Client: The target is phosphoribosyl-AMP cyclohydrolase: MVELDFEKLGGLIPVIAQDYKTNEVLMMAFMNSESWEMTAKTGYVHYWSRSRNCLWKKGESSGNIQEVKEIRVDCDSDCILIKINQIGDAACHTGYRSCFYKKVEGDKIIISGSKVFDPAEKYAGVNGDIK

The starting antibody Fv, numbered sequentially along each chain, is: VH: EVQLQESGPSLVKPSQTLSLTCSVTGDSKDFYFWSWIRKFPGNKLEYMGYINNFGFIEYHPSLKSRISITRDTSKNQHYLQLSSVTTEDTATYYCANMFEKYWGEGTLVTVSA VL: DIVLTQSPATLSVTPGDSVSLSCRASQSVGSYLHWYQQKSHESPRLLIKYAKTLESGIPSRFSGSGSGTDFTLSINSVETEDFGMYFCQQVDELPRTFGGGTKLEIK

Computed backbone of the complex, before any changes:
């Protein structure tokens, strides 16, 4: 197993999820050692939810699973890039392909992203993946 | 275009070790799991286990004492060994890859005296 | 082990009919359920992954629904090429397990 530096951020490392076909950056989140091991072992991306202080099996409720295709570590082993196949085409619970759908222009934020589904329709009657 | 092909003996005697090879052709970058599944007479499927890119290995608990799954990345192959076989191990054996998207054609292995 | 119970065991239909196949898990598997088709003398073919996501190259007449313990594969307007065995598989817990199958046959 590759050695990662979890100590730099109090047991966490940042994780960038990137579309394995297009190289689009889809989201950023965090892993601790448990979520890292579960990701490497299962091939399904697991994050650590800082707000809920628990393992976050991405897409468990919604079906928007992230299949691991490739894992890269940065030069000092304190950040990872995971190339993924994003099931359901949307990485973001807001229905956008990427969580980075808000563009900074001057002093304003504008919507500049591809909306894949309407959250009101997809999550009707279901508590979806909650960050 | 990814293709998987099983190879090995079609007949094995009881108490021997069944050894099968899965050969993969095509782009191996899409292969994260290398797994074996078998189908018994009567259409029952059993997931036997896998090995992945990080060396994690998981076996079906009922097989754990007799199964070995290994891989050779230089040859783009993975292997099944099942020791101490009985007639109950008669099945069609499939190799599979990448969340069971790609399957081999299957090879029937009969365990008989 | 998580047991998957498929029903009915056999479903006899005429081409053009619409059908639903059931898979019930002995405990919640979230969305970690796949559906496969297997025709005689062929390998299983992945149809639906993660309960509802259609695999590329699979006709849109196939769809999946459900979460937790109850899952359904639907075929809208069955075609002659659709006859064969259908299996569900859970991939939430080890060992990964399959259902016993549903045979879709011509009436």
């Amino acid at each position: 197993m590759v050695e990662l530096d979890f100590e730099k951020l109090g047991g966490l490392i940042p994780v960038i999820a990137q579309d394995y076909k297009t190289n689009e950056v889809l989201m950023m989140a965090f892993m601790n050692s448990e979520s890292w091991e579960m990701t490497a072992k299962t091939g399904y991306v697991h994050y650590w939810s800082r707000s809920r202080n628990c393992l976050w099996k991405k897409g468990e409720s919604s079906g928007n699973i992230q299949e691991v295709k490739e894992i890269r570590v940065d030069c000092d082993s304190d950040c990872i890039l995971i190339k993924i196949n994003q099931i359901g085409d949307a990485a973001c619970h807001t229905g956008y392909r990427s969580c980075f759908y808000k563009k900074v222009e001057g002093d304003k934020i504008i919507i500049s992203g591809s909306k894949v589904f309407d959250p009101a329709e997809k999550y009707a009657g279901v508590n979806g993946d909650i960050k | 275009e990814v293709q998987l092909q099983e190879s090995g003996p079609s007949l094995v005697k009881p108490s021997q070790t069944l050894s099968l090879t899965c050969s993969v052709t095509g782009d191996s970058k899409d292969f994260y799991f290398w797994s074996w599944i078998r189908k018994f007479p009567g259409n029952k499927l059993e997931y036997m286990g896998y090995i992945n890119n990080f060396g994690f290995i998981e076996y079906h608990p009922s097989l754990k004492s007799r199964i070995s799954i290994t891989r050779d990345t230089s040859k783009n192959q993975h292997y099944l060994q099942l020791s101490s076989v009985t007639t109950e191990d008669t099945a069609t054996y499939y190799c599979a890859n990448m969340f069971e998207k790609y399957w081999g054609e299957g090879t029937l292995v009969t365990v008989s005296a | 082990d998580i047991v998957l119970t498929q029903s009915p065991a056999t479903l006899s239909v005429t081409p053009g009919d619409s059908v639903s196949l059931s898979c019930r898990a002995s405990q919640s598997v979230g969305s970690y359920l796949h559906w496969y088709q297997q025709k005689s003398h062929e390998s299983p073919r992945l149809l639906i992954k993660y309960a509802k996501t259609l695999e590329s190259g699979i006709p849109s007449r196939f769809s999946g629904s459900g979460s937790g313990t109850d899952f359904t594969l639907s075929i809208n307007s069955v075609e002659t090429e659709d006859f064969g065995m259908y299996f569900c598989q859970q991939v939430d817990e080890l060992p990964r397990t399959f259902g016993g199958g549903t045979k879709l046959e011509i009436k």

Consultant: All structures and mutation effects here are computed predictions, not measurements.

Client: Assuming heavy-chain Y32E + light-chain Y32Q were built, would it beat the starting design at binding the target?

Consultant: Probably not; it is predicted to fall short. Heavy-chain Y32, in CDR-H1, hydrogen-bonds to the backbone of target A40 and rests against G43 and V68, whereas glutamate makes no lasting contact. Light-chain Y32, in CDR-L1, lies against target Y44, K57, E60 and I65, and glutamine keeps only I65. Losing ring surface is the likely cost, though either mutation could be responsible. The starting design remains the baseline.

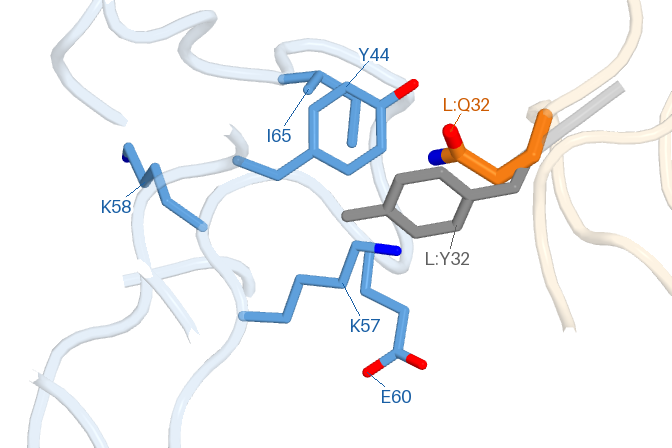
Light-chain Y32Q near target Y44, K57, E60 and I65, with the old side chain gray, the new one orange and target residues blue. Each close-up shows one of several predicted models, with close polar atoms joined by dashes; a bond that most other predictions lack is treated as absent in the text.

Client: If heavy-chain N52M + F99L went in, would the complex be more or less stable?

Consultant: Far less stable, the prediction says. N52, in CDR-H2, hydrogen-bonds to the backbone of target A40 and K41 in a helix, while F99, in CDR-H3, covers target G43, Y44 and E67. The mutant cannot be placed reliably on the target, so there are no new contacts to interpret. Methionine lacks asparagine's amide, which may matter, but this design cannot separate the mutations.

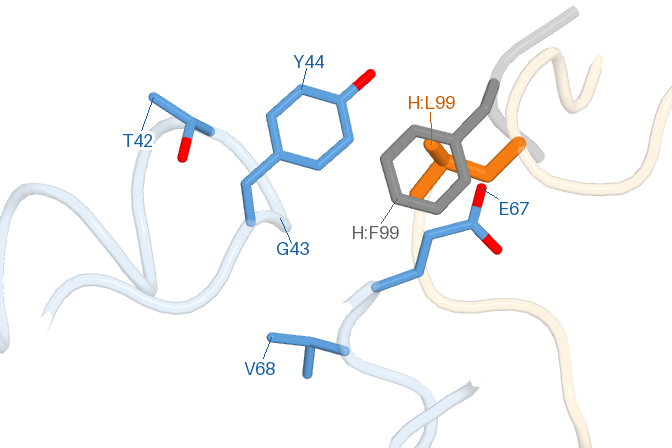
Heavy-chain F99L, shown with target G43, Y44 and E67.

Client: Does light-chain Y50V improve recognition of the target?

Consultant: No; predicted recognition is about the same. This CDR-L2 tyrosine touches target Y44, I65, E67 and I87 and hydrogen-bonds to E67. Valine keeps only the isoleucines, which suit its hydrophobic side chain. New hydrogen bonds, from light-chain H34 to target Y44 and light-chain R96 to the target T42 backbone, may compensate. The baseline keeps tyrosine.

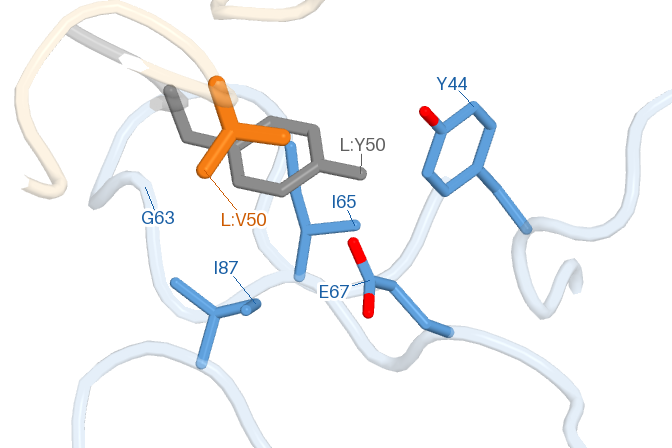
Light-chain Y50V, shown with target Y44, I65, E67 and I87.

Client: Where does heavy-chain Y32I + F56Y land relative to the baseline?

Consultant: Above it in the prediction, so this becomes the baseline. Isoleucine gives up the tyrosine's contacts with target A40, G43 and V68 and meets K69, whose long hydrocarbon stem can suit a nonpolar partner. Y56, in CDR-H2, covers target M1, E37, A40 and K41 just as phenylalanine does. Light-chain K49 loses its salt bridge to target E67. The contacts don't clearly explain the gain, and neither mutation can take sole credit.

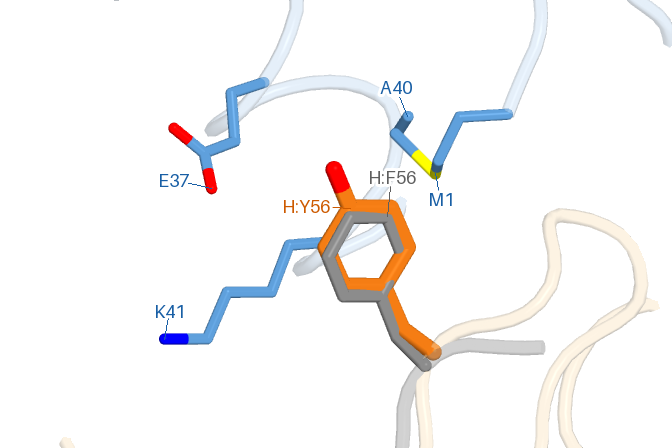
Heavy-chain F56Y, shown with target M1, E37, A40 and K41.

Client: Would heavy-chain I32F + F99G be worth keeping for binding purposes?

Consultant: No, predicted binding declines. F32 trades target K69 for G43 and V68, and glycine, having no side chain, leaves F99's patch on target G43, Y44 and E67. Heavy-chain F54 also loses target V68, although the light-chain K49 salt bridge returns. The shift at 32, the emptied space at 99, or both could account for the decline.

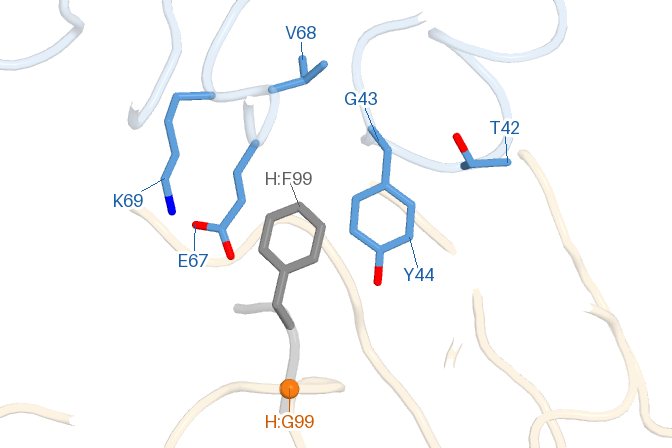
Heavy-chain F99G, shown with target G43, Y44 and E67.

Client: Would a design with heavy-chain F99N + light-chain T53V bind better than the baseline?

Consultant: Probably not; they are predicted to be even. N99 replaces the ring's broad contact with a hydrogen bond to target E67. In CDR-L2, T53 sits against target I87, which valine only grazes. Heavy-chain N52 and light-chain S31 lose hydrogen bonds to the target K41 and E60 backbones, respectively. The pair seems tolerated, but is not carried forward.

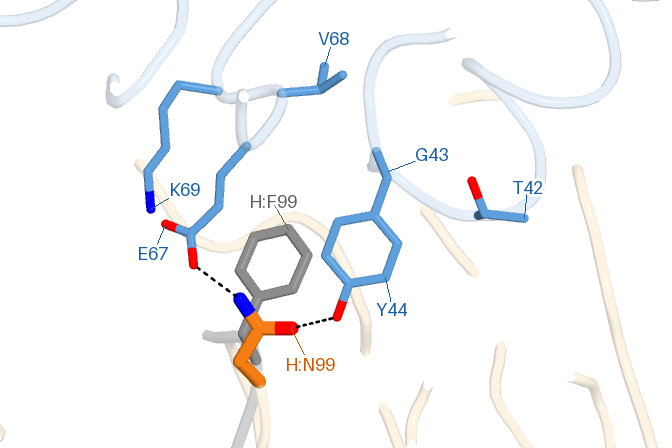
Heavy-chain F99N, shown with target G43, Y44 and E67.

Client: With light-chain S31A, would the complex be more or less stable?

Consultant: About equally stable, as modelled. This CDR-L1 serine hydrogen-bonds to the target backbone at E60, S61 and G63. Alanine has no hydroxyl and merely brushes E60 and G63. Those bonds apparently add little, perhaps because water can satisfy the same groups. Serine stays.

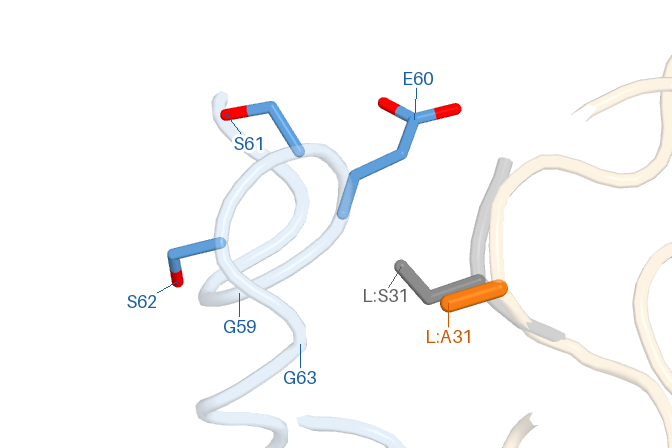
Light-chain S31A, shown with target E60, S61 and G63.

Client: Does light-chain K49D confer better recognition?

Consultant: No; it is predicted to be essentially unaffected. This framework lysine leans on target I87, and the shorter aspartate has no persistent contact. Light-chain Y50 gains a hydrogen bond to target Y44, while light-chain S31 loses its bonds to target E60 and S61. Tolerance of a charge reversal suggests that position 49 contributes little, and the baseline stands.

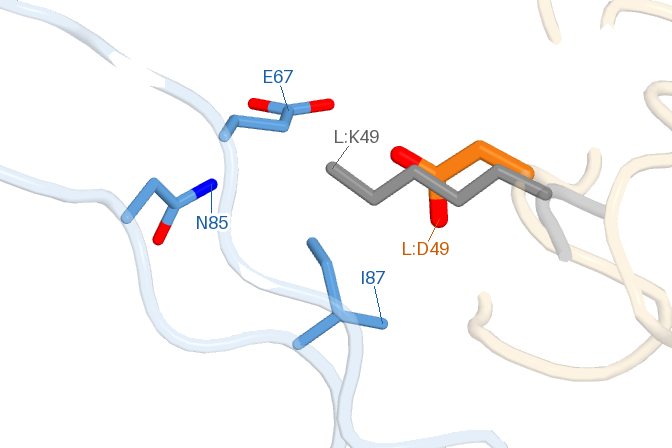
Light-chain K49D, shown with target E67, N85 and I87.

Client: Where does heavy-chain F99Q fall relative to the baseline?

Consultant: On par, by prediction, so F99 stays. Glutamine gives up target G43 and E67 but still lies against Y44 and adds a hydrogen bond to it. Light-chain K49 regains its salt bridge to target E67. A polar side chain can apparently stand in for the ring here.

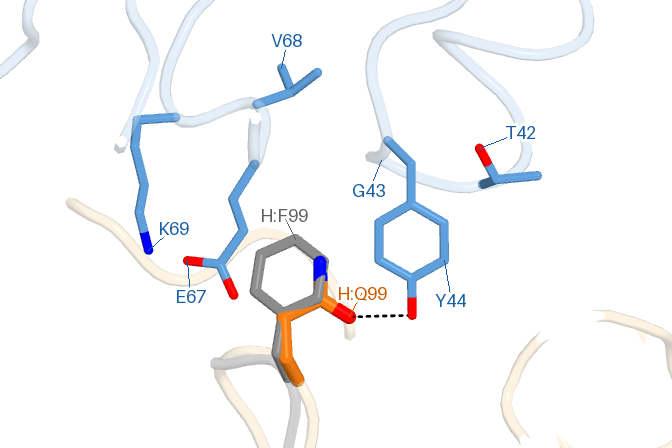
Heavy-chain F99Q, shown with target G43, Y44 and E67.

Client: If heavy-chain N52W were adopted, would it be worth keeping?

Consultant: No, binding is expected to decline. Tryptophan keeps the hydrogen bond to the target A40 backbone, loses the one to K41, and presses against A40, G43 and V68. Its neighbours suffer: heavy-chain F54 loses target A40 and V68, and heavy-chain Y56 loses target E37. I infer that a large side chain crowds this loop, which would also fit the earlier design containing methionine.

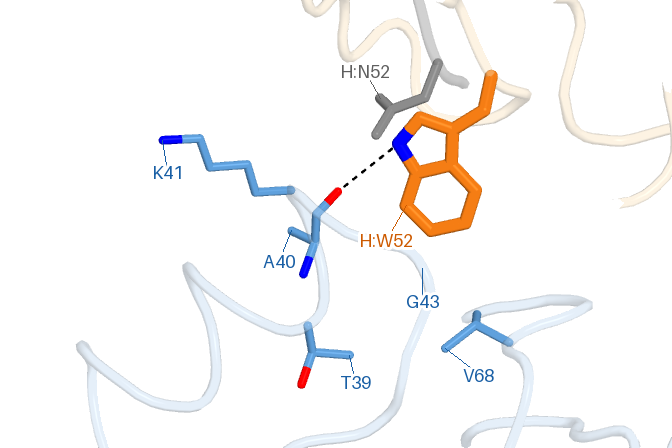
Heavy-chain N52W, shown with target A40, K41, G43 and V68.

Client: Assuming heavy-chain D30Y were built, would it outdo the baseline at binding?

Consultant: Most likely, yes, according to the prediction. The CDR-H1 aspartate only skims target Y20 and K69. Tyrosine settles against both and hydrogen-bonds to the Y20 backbone. Its reach and broad ring probably explain the gain, which comes despite heavy-chain N52 and light-chain S31 losing bonds to target K41 and E60, respectively. D30Y joins the baseline.

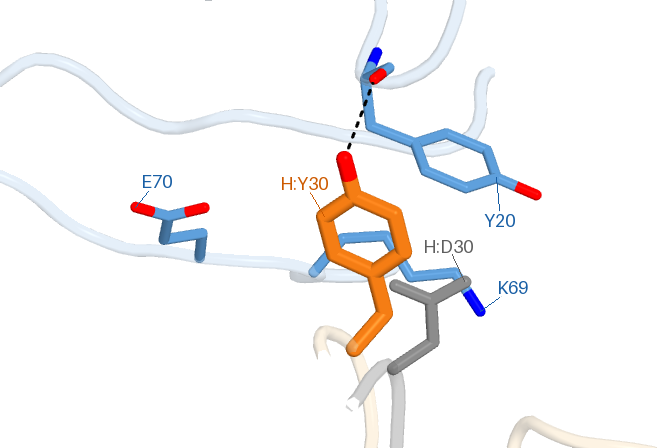
Heavy-chain D30Y, shown with target Y20, K69 and E70.

Client: If heavy-chain Y30P went in, would the complex gain or lose stability?

Consultant: It is predicted to lose stability. Proline gives up target Y20 and scarcely reaches K69. Heavy-chain I32 also loses target K69, and heavy-chain F54 loses V68, though heavy-chain N52 recovers its bond to target K41. Like aspartate, proline seems too short for this patch, and its rigid backbone may also disturb the loop. Y30 stays.

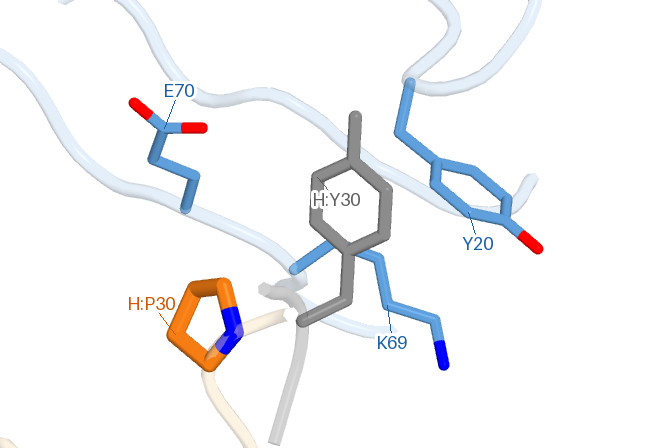
Heavy-chain Y30P, shown with target Y20, K69 and E70.

Client: Does heavy-chain K29E + light-chain D92N improve recognition?

Consultant: No; computed recognition hardly moves. K29, in CDR-H1, has only glancing contact with target K69 and E70, and glutamate puts a like charge near E70. In CDR-L3, neutral N92 forfeits the salt bridge to target K57. Heavy-chain Y30 loses its hydrogen bond to target Y20, while light-chain Y50 gains one to target Y44. These charges may be too exposed to matter much, and neither mutation is kept.

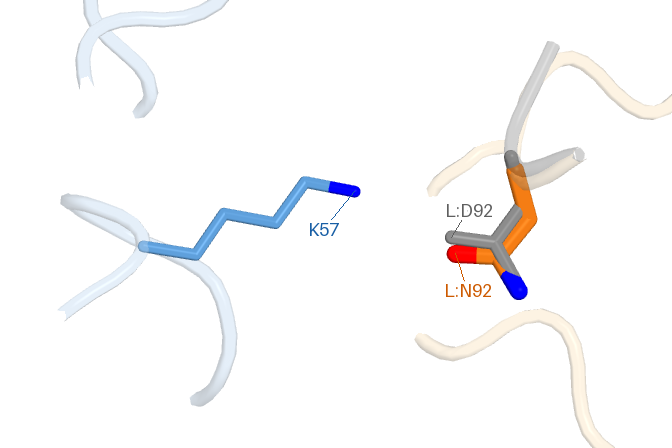
Light-chain D92N, shown with target K57.

Client: Where does heavy-chain F54E land against the baseline?

Consultant: Far below it in the prediction. This CDR-H2 phenylalanine nestles against target A40, V68 and I71, a hydrophobic patch between helix and strand. Glutamate makes only faint contact with target M1 and A40. The likely reason is that the nonpolar packing is lost and a charged group is costly to bury there. F54 stays.

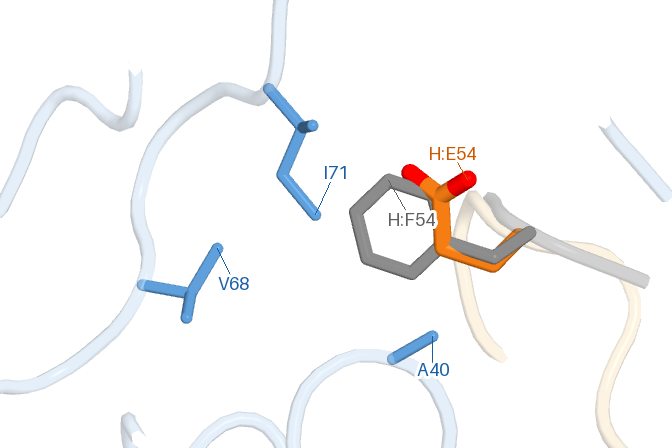
Heavy-chain F54E, shown with target A40, V68 and I71.

Client: Would light-chain D92N on its own be worth adopting?

Consultant: Not especially; predicted binding barely changes. The salt bridge to target K57 again gives way to a slight touch. With the mutation isolated, that charge pair appears dispensable, and the baseline is unchanged.

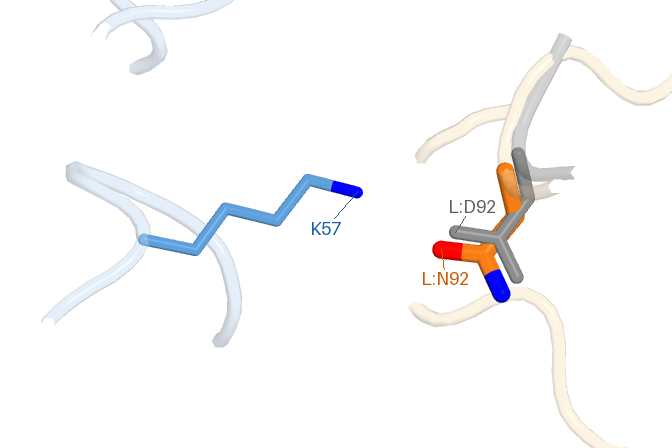
Light-chain D92N as a single mutation, shown with target K57.

Client: Would heavy-chain F99N alone beat the baseline at binding?

Consultant: Probably not; the prediction has them even. The ring's contacts with target G43, Y44 and E67 shrink to a marginal one with E67, this time without a hydrogen bond. The contacts don't explain why that costs so little, but the result suggests position 99 is less important than it looks. F99 is retained.

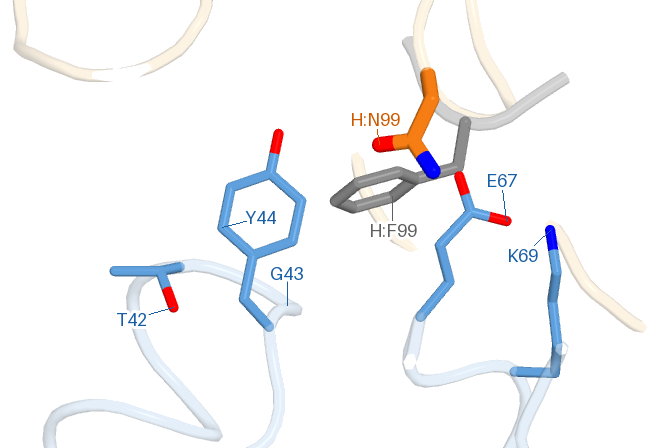
Heavy-chain F99N as a single mutation, shown with target G43, Y44 and E67.

Client: Which design is best overall?

Consultant: The one with heavy-chain D30Y + Y32I + F56Y and the original light chain. It is predicted to bind far better than the start, with a confidently modelled interface: VH: EVQLQESGPSLVKPSQTLSLTCSVTGDSKYFIFWSWIRKFPGNKLEYMGYINNFGYIEYHPSLKSRISITRDTSKNQHYLQLSSVTTEDTATYYCANMFEKYWGEGTLVTVSA VL: DIVLTQSPATLSVTPGDSVSLSCRASQSVGSYLHWYQQKSHESPRLLIKYAKTLESGIPSRFSGSGSGTDFTLSINSVETEDFGMYFCQQVDELPRTFGGGTKLEIK

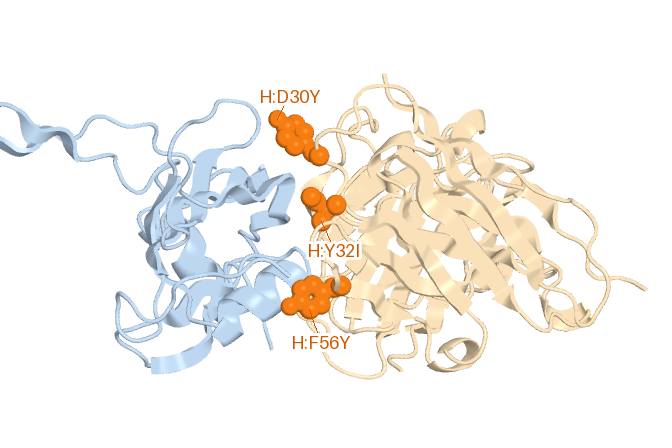
The final complex, with the target pale blue, the binder pale orange and side chains that differ from the start as orange spheres.

Client: So what does this target want from a binder?

Consultant: The predictions favor nonpolar and aromatic contact from the first two heavy-chain loops. The clearest cases are heavy-chain F54 on target A40, V68 and I71, and heavy-chain Y30 reaching target Y20 and K69. Between the aromatic residues, they favor a compact heavy-chain N52 that hydrogen-bonds to the target A40 backbone. Heavy-chain I32, against target V68 and K69, and heavy-chain Y56, over target M1, E37, A40 and K41, are favored as a pair.

Heavy-chain 99 accepts asparagine or glutamine, although the paired designs with glycine or leucine there fare worse. Light-chain 31, 49, 50 and 92 tolerate the substitutions tried, so a modelled hydrogen bond or salt bridge is not necessarily important. Light-chain Y32 is prudent to keep, though it is never tested alone. The predictions argue against negative charge at heavy-chain 54, bulk at heavy-chain 52, short side chains at heavy-chain 30, and replacing the position 32 tyrosines of both chains with polar residues together.